Interviewer: A methionine on an exposed helix sits at the centre of this site, on a STAS/SEC14 domain-containing protein from a Marinilabiliales bacterium. The target sequence is: MIEKRKDEFGEYLFVKSNSMVNIEDMIAGIQYLENDNSLPRKLRIIEDARSAEVNFSPIDTSELSEHMHKVALKYDYIKHAVIHSNPRNTAMAMLVQKNKKDQNYFLEVFSTFEGAIHWLKNS

The starting design is an 87-residue minibinder: NVKDEIKKLLKLISKLSPETREDVLEVLVEMLEFLVEVFEEKKKYEDEEEVEEEMEETLSFMKKYFVNYLENSDDEKVKEFAKNLKQ

Co-folded model of the target and the binder:
Amino acid sequence: MIEKRKDEFGEYLFVKSNSMVNIEDMIAGIQYLENDNSLPRKLRIIEDARSAEVNFSPIDTSELSEHMHKVALKYDYIKHAVIHSNPRNTAMAMLVQKNKKDQNYFLEVFSTFEGAIHWLKNS
Amino acid sequence: NVKDEIKKLLKLISKLSPETREDVLEVLVEMLEFLVEVFEEKKKYEDEEEVEEEMEETLSFMKKYFVNYLENSDDEKVKEFAKNLKQ
Repeated sequence: MIEKRKDEFGEYLFVKSNSMVNIEDMIAGIQYLENDNSLPRKLRIIEDARSAEVNFSPIDTSELSEHMHKVALKYDYIKHAVIHSNPRNTAMAMLVQKNKKDQNYFLEVFSTFEGAIHWLKNS
Repeated sequence: NVKDEIKKLLKLISKLSPETREDVLEVLVEMLEFLVEVFEEKKKYEDEEEVEEEMEETLSFMKKYFVNYLENSDDEKVKEFAKNLKQ
């Protein structure tokens, strides 16, 4: 589920993942960002993945990072806060972040919504 | 090496009360299981020594998020442990 929201600092995307999420689902989400021409060039995203079951091979992290790099070229920056409820999914997201090489896609991993929204407002 | 970094973390964790220790260990174990899975797969295609260096760098990087994960705990003893790791 993807929803455009507004706060006192502007528009952001809220994404909620409630089911099995594989590499194809993640790439499709990135392609949405690539294909939608109505999104702000200073893009802020909160992804609530606390209810998601992430199912892809660890070696898929390199492929995901390449897609993230490509989409970042379209935007001035992307600030992407992802929320995970368990340590394994947190570790996966951190590995994706570590493997990222672009300078304008900021991915951070949080365990709470409050931490995520605080980071988006103060960074 | 990776084993030495893990041993250092386990030594620090062993000083916690039993309940706090169990909660912190669960987080660490789940994060490490993923790392082992990733790097065992990489060893099939890459030089073992280079993979081991990458594992150590990744462990240090992941330690940041291990600490951050613990800092958001409802348990004040877990939060205090996380702050001590930052120093």

How do they meet?

Designer: The binder's helix 3 covers that methionine, target M94, and nearby K98, while its helix 2 lies along target P87, A91 and L95. Every structure and change in binding here is predicted, not measured.

Interviewer: Binder D23, in helix 2, has no lasting target contact. Is D23→K better, worse or a tie?

Designer: Better, by prediction, so it becomes the running best. The lysine makes no steady contact either, so contacts don't explain the gain.

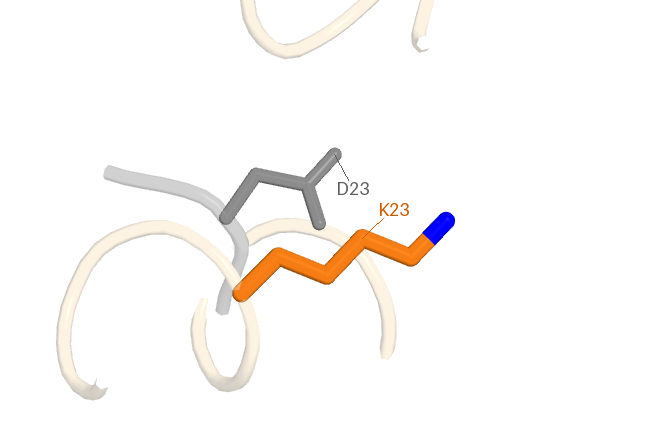
D23→K, with the old side chain gray and the new one orange; target residues, blue in close-ups, are too distant to appear. Dashes in these pictures mark polar contacts in a single prediction; the text counts only contacts that most of the models share.

Interviewer: In helix 3, T58 touches target M94 and K98, while Y69 lies against target S85, N86 and P87, hydrogen bonding to the S85 backbone. Does T58→V/Y69→V improve or worsen binding?

Designer: It is predicted to worsen it greatly, leaving no reliable pose. Losing the tyrosine's reach and hydrogen bond may matter, but this design can't separate the substitutions.

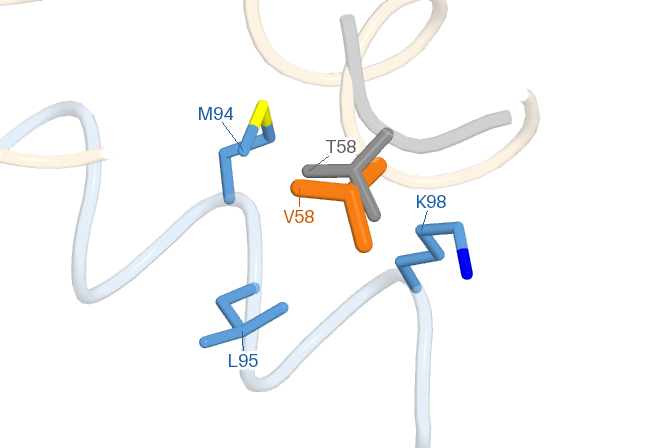
T58→V laid onto the earlier pose, with target M94, L95 and K98.

Interviewer: L12, in helix 1, has no steady target partner; F61, in helix 3, rests on target M94 and K98. Is binding impaired by L12→M/F61→L?

Designer: Yes, severely in the prediction, and the binder's placement becomes uncertain. Position 61 is the likelier cause, being at the interface.

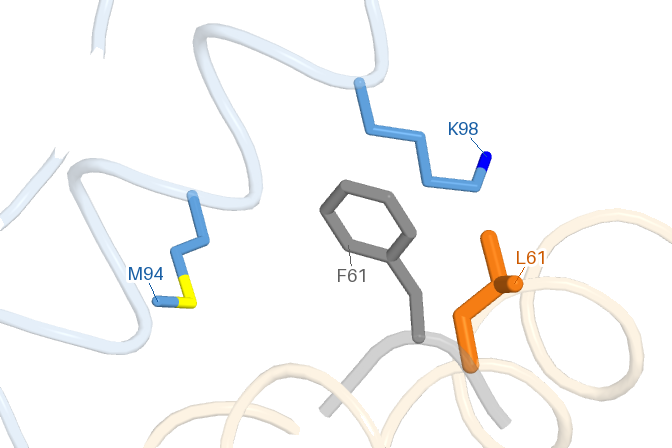
F61→L beside target M94 and K98.

Interviewer: Imagine the running best with only F61→L. How would its affinity compare?

Designer: Much lower predicted affinity, again without a dependable pose. In this background, leucine apparently can't replace the broad ring against target M94 and K98.

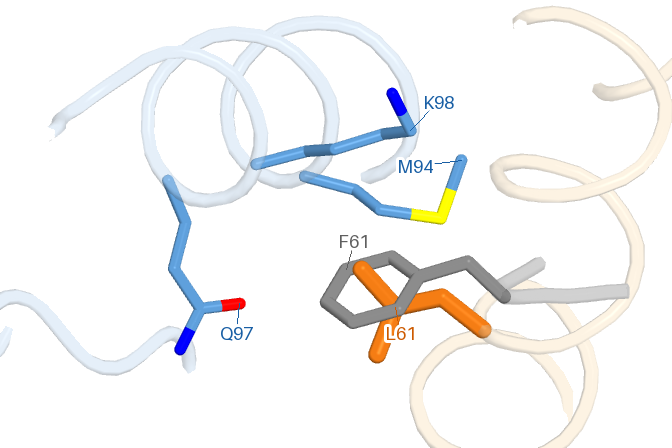
F61→L with target M94, Q97 and K98.

Interviewer: What happens with T58→V/F61→L, changing two residues that touch target M94 and K98?

Designer: Predicted binding falls steeply, and no clear pose emerges. The valine doesn't compensate for the leucine.

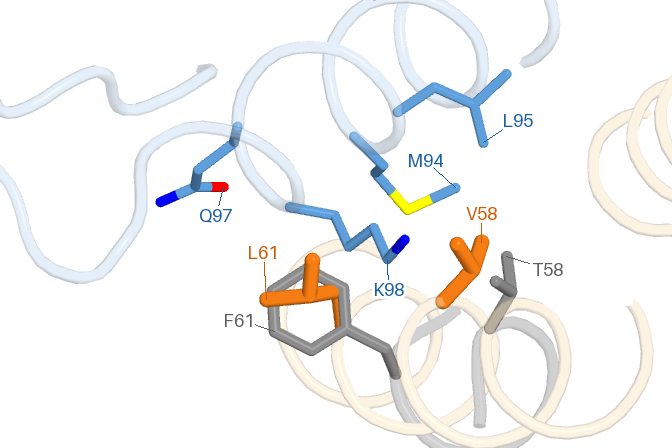
T58→V/F61→L with target M94, L95, Q97 and K98.

Interviewer: K42, in helix 2, holds no steady target contact. How would you tag K42→L?

Designer: Far worse, as computed, with no trustworthy pose. Contacts don't account for it, though a greasy side chain may suit this spot less than a charged one.

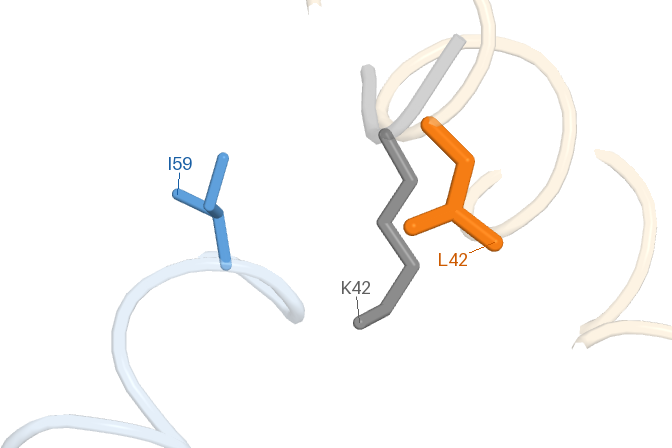
K42→L near target I59.

Interviewer: V27, also in helix 2, leans on target P87. Does V27→Q/K42→L help or hurt?

Designer: It hurts badly in the prediction, leaving the pose unresolved. K42→L does that alone, so we learn little about the glutamine.

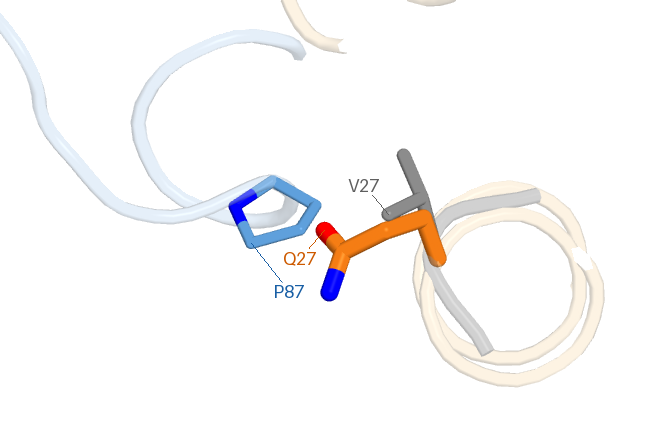
V27→Q laid onto the earlier pose, beside target P87.

Interviewer: V38, in helix 2, nestles against target P58 and L95. Does V38→A/F61→L impair binding?

Designer: Yes, a large loss is predicted, with no convincing placement. F61→L is enough for that, which obscures any effect of the alanine.

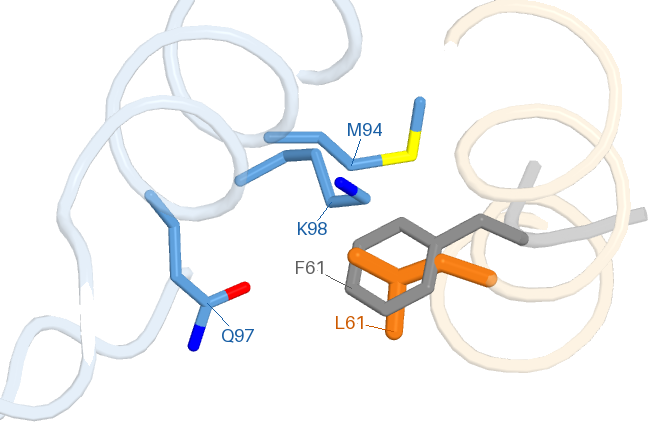
F61→L next to target M94, Q97 and K98.

Interviewer: Suppose only T58→V changes, beside target M94 and K98. How does affinity compare?

Designer: It is expected to be far lower, and the pose is uncertain. Valine trades threonine's hydroxyl for a methyl, so polarity may matter here in this background. The running best still carries only D23→K.

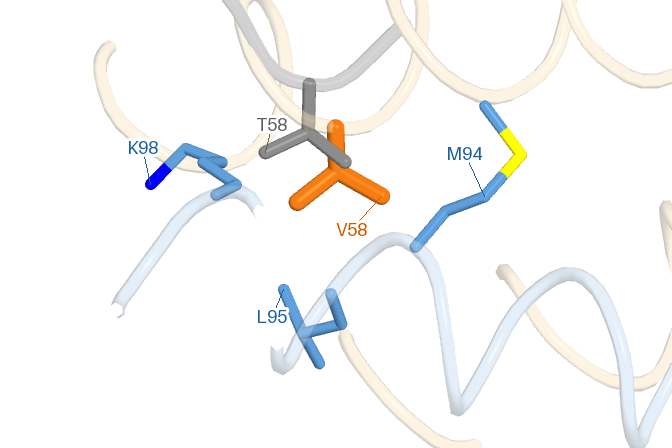
T58→V with target M94, L95 and K98.

Interviewer: What happens with V27→Q/F61→L, altering the contact with target P87 along with those to M94 and K98?

Designer: Predicted binding rises sharply, and this becomes the running best. The pose shifts. Q27 still meets target P87, and L61 touches target Q97 as well as M94 and K98. Binder L35 now reaches target A91 and L95, and binder F39 also reaches that leucine. Binder E37 loses its salt bridge to target R88, while T58 and Y69 ease off target K98 and N86, respectively.

Since F61→L alone fares badly, the glutamine changes what position 61 accepts, perhaps by favoring a pose that buries more of helix 2's hydrophobic face. Its effect alone is unknown.

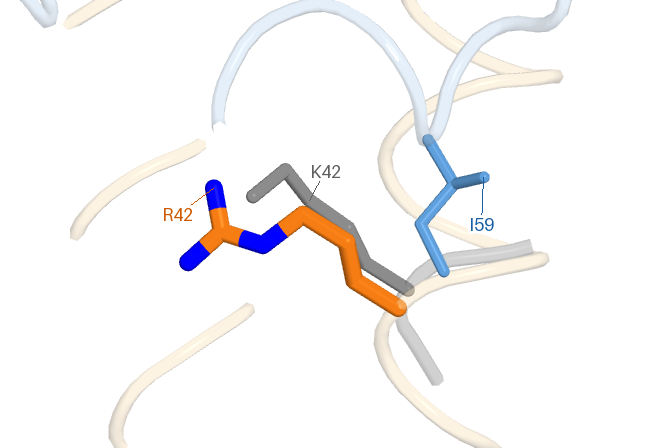
K42→R near target I59.

Interviewer: Before building on that, take the design that precedes it, made when the running best carries only D23→K and K42 has no steady target contact. Is K42→R better, worse or a tie?

Designer: A predicted tie, so it isn't kept. Arginine makes no steady contact either; given the leucine result, retaining charge or polarity may be what counts. From here, the running best is D23→K/V27→Q/F61→L.

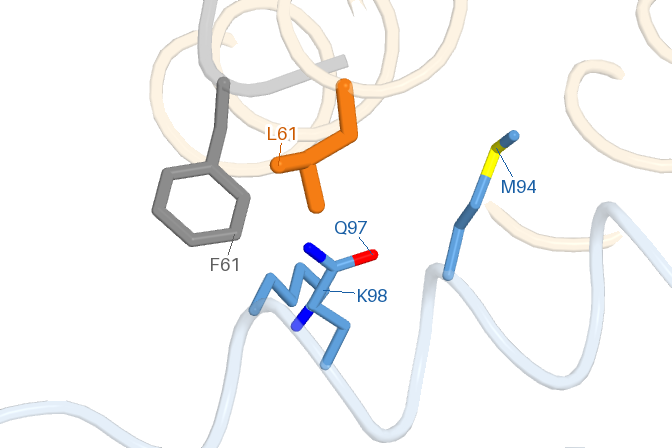
F61→L, with the old binder laid onto the new pose, beside target M94, Q97 and K98.

Interviewer: K43, in helix 2, has no stable target contact, and T58 now only grazes target M94, L95 and K98. Does K43→L/T58→V improve or worsen binding?

Designer: It improves predicted binding, and both substitutions join the running best. V58 settles against target K98, L43 finds no steady partner, and binder F39 leaves target L95. The shifted pose may let valine use the lysine's hydrocarbon stem, but neither substitution can claim the gain alone.

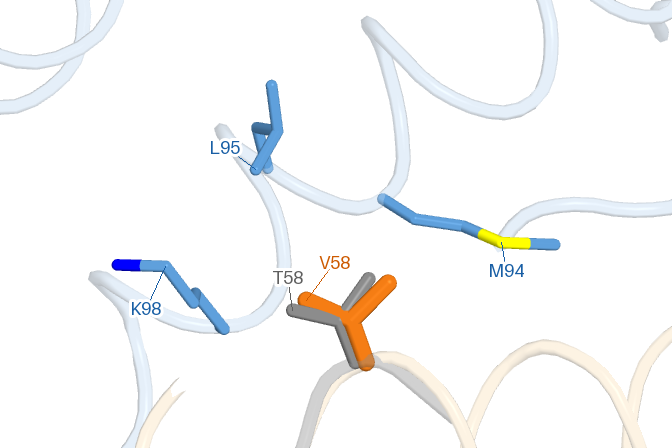
T58→V beside target M94, L95 and K98.

Interviewer: V38 still touches target P58 and L95. Is binding impaired by V38→A?

Designer: No, it is predicted to be preserved, and the running best stands. Alanine keeps target P58 but loses L95. Binder E37, F39 and E41 pick up target R88, L95 and I59, respectively, while binder Y65, Y69 and N72 give up contacts with target H84, S111 and T112. Gains along helix 2 may offset losses along helix 3.

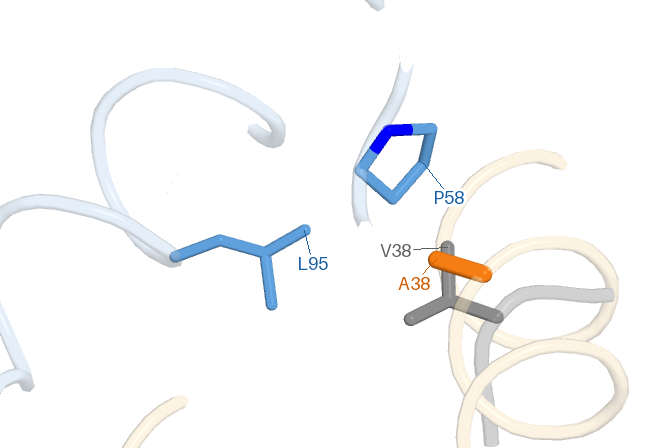
V38→A with target P58 and L95.

Interviewer: L28, in helix 2, lacks a steady target contact, and K42 now sits near target K98, another positive charge. How would affinity compare with L28→V/K42→L?

Designer: Far lower, as modelled, with no reliable pose. Removing a repulsion sounds helpful, yet every design with K42→L fares badly. Contacts don't explain why, and L28→V may contribute.

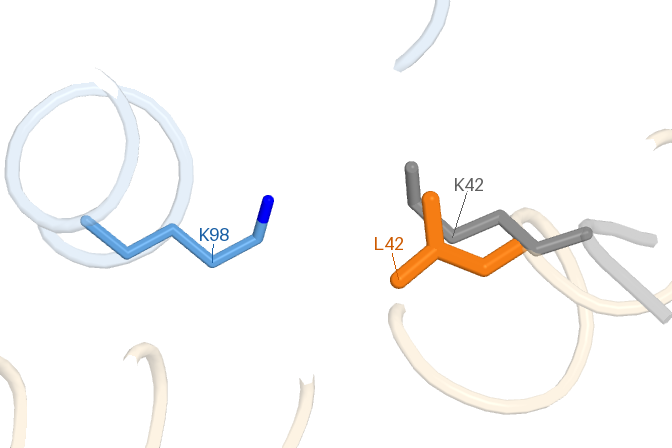
K42→L laid onto the earlier pose, near target K98.

Interviewer: L61 touches target M94, Q97 and K98. Y65, also in helix 3, contacts target T90, M94, V109, F110 and S111 and hydrogen bonds to the H84 backbone. What happens with L61→N/Y65→F?

Designer: Predicted binding stays about level, so neither is kept. F65 retains the packing without the hydrogen bond. N61 touches target M94 and Q97 and hydrogen bonds to N99. Binder M31 and V58 gain contact with target M94, among other rearrangements. The ring at 65 may matter more than its hydroxyl, though the substitutions could be offsetting each other.

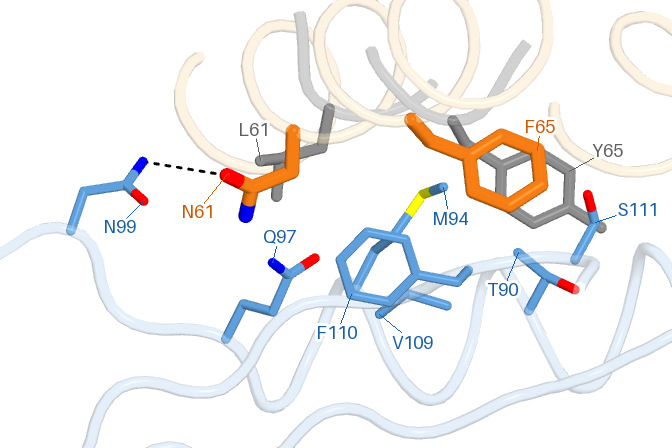
L61→N/Y65→F with target T90, M94, Q97, N99, V109, F110 and S111.

Interviewer: V36, in helix 2, has no persistent target contact. Better, worse or a tie for V36→I?

Designer: A computed tie, leaving the running best unchanged. Isoleucine also stays off the target, probably why it matters little, although binder N72 loses touch with target T112.

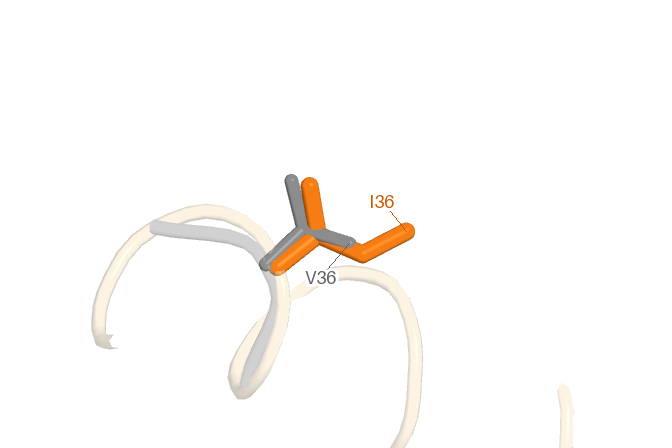
V36→I, with no target residue near enough to draw.

Interviewer: Which design comes out best overall?

Designer: D23→K/V27→Q/K43→L/T58→V/F61→L, predicted to bind far better than the start, with a confidently modelled interface. Its sequence is: NVKDEIKKLLKLISKLSPETREKVLEQLVEMLEFLVEVFEEKLKYEDEEEVEEEMEEVLSLMKKYFVNYLENSDDEKVKEFAKNLKQ

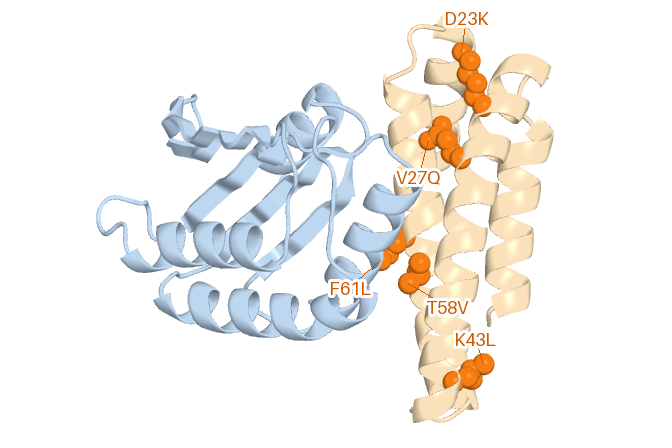
The whole final complex, target pale blue and binder pale orange, with side chains that differ from the start as orange spheres.

Interviewer: What does this target want from a binder?

Designer: The predictions favor hydrophobic side chains at binder 31, 34, 35 and 38, covering target P58, P87, A91 and L95, with alanine tolerated at 38. On helix 3, they favor V58, L61 and M62 around target M94 and K98, and an aromatic ring at 65 between the target's helix and strand. At the rim, binder E57 and K64 form salt bridges with target K101 and E108.

They argue against leucine at binder 42, where lysine or arginine serves, and against moving substitutions between backgrounds on trust. L61 is favored only alongside Q27, and V58 only in the shifted pose with L43.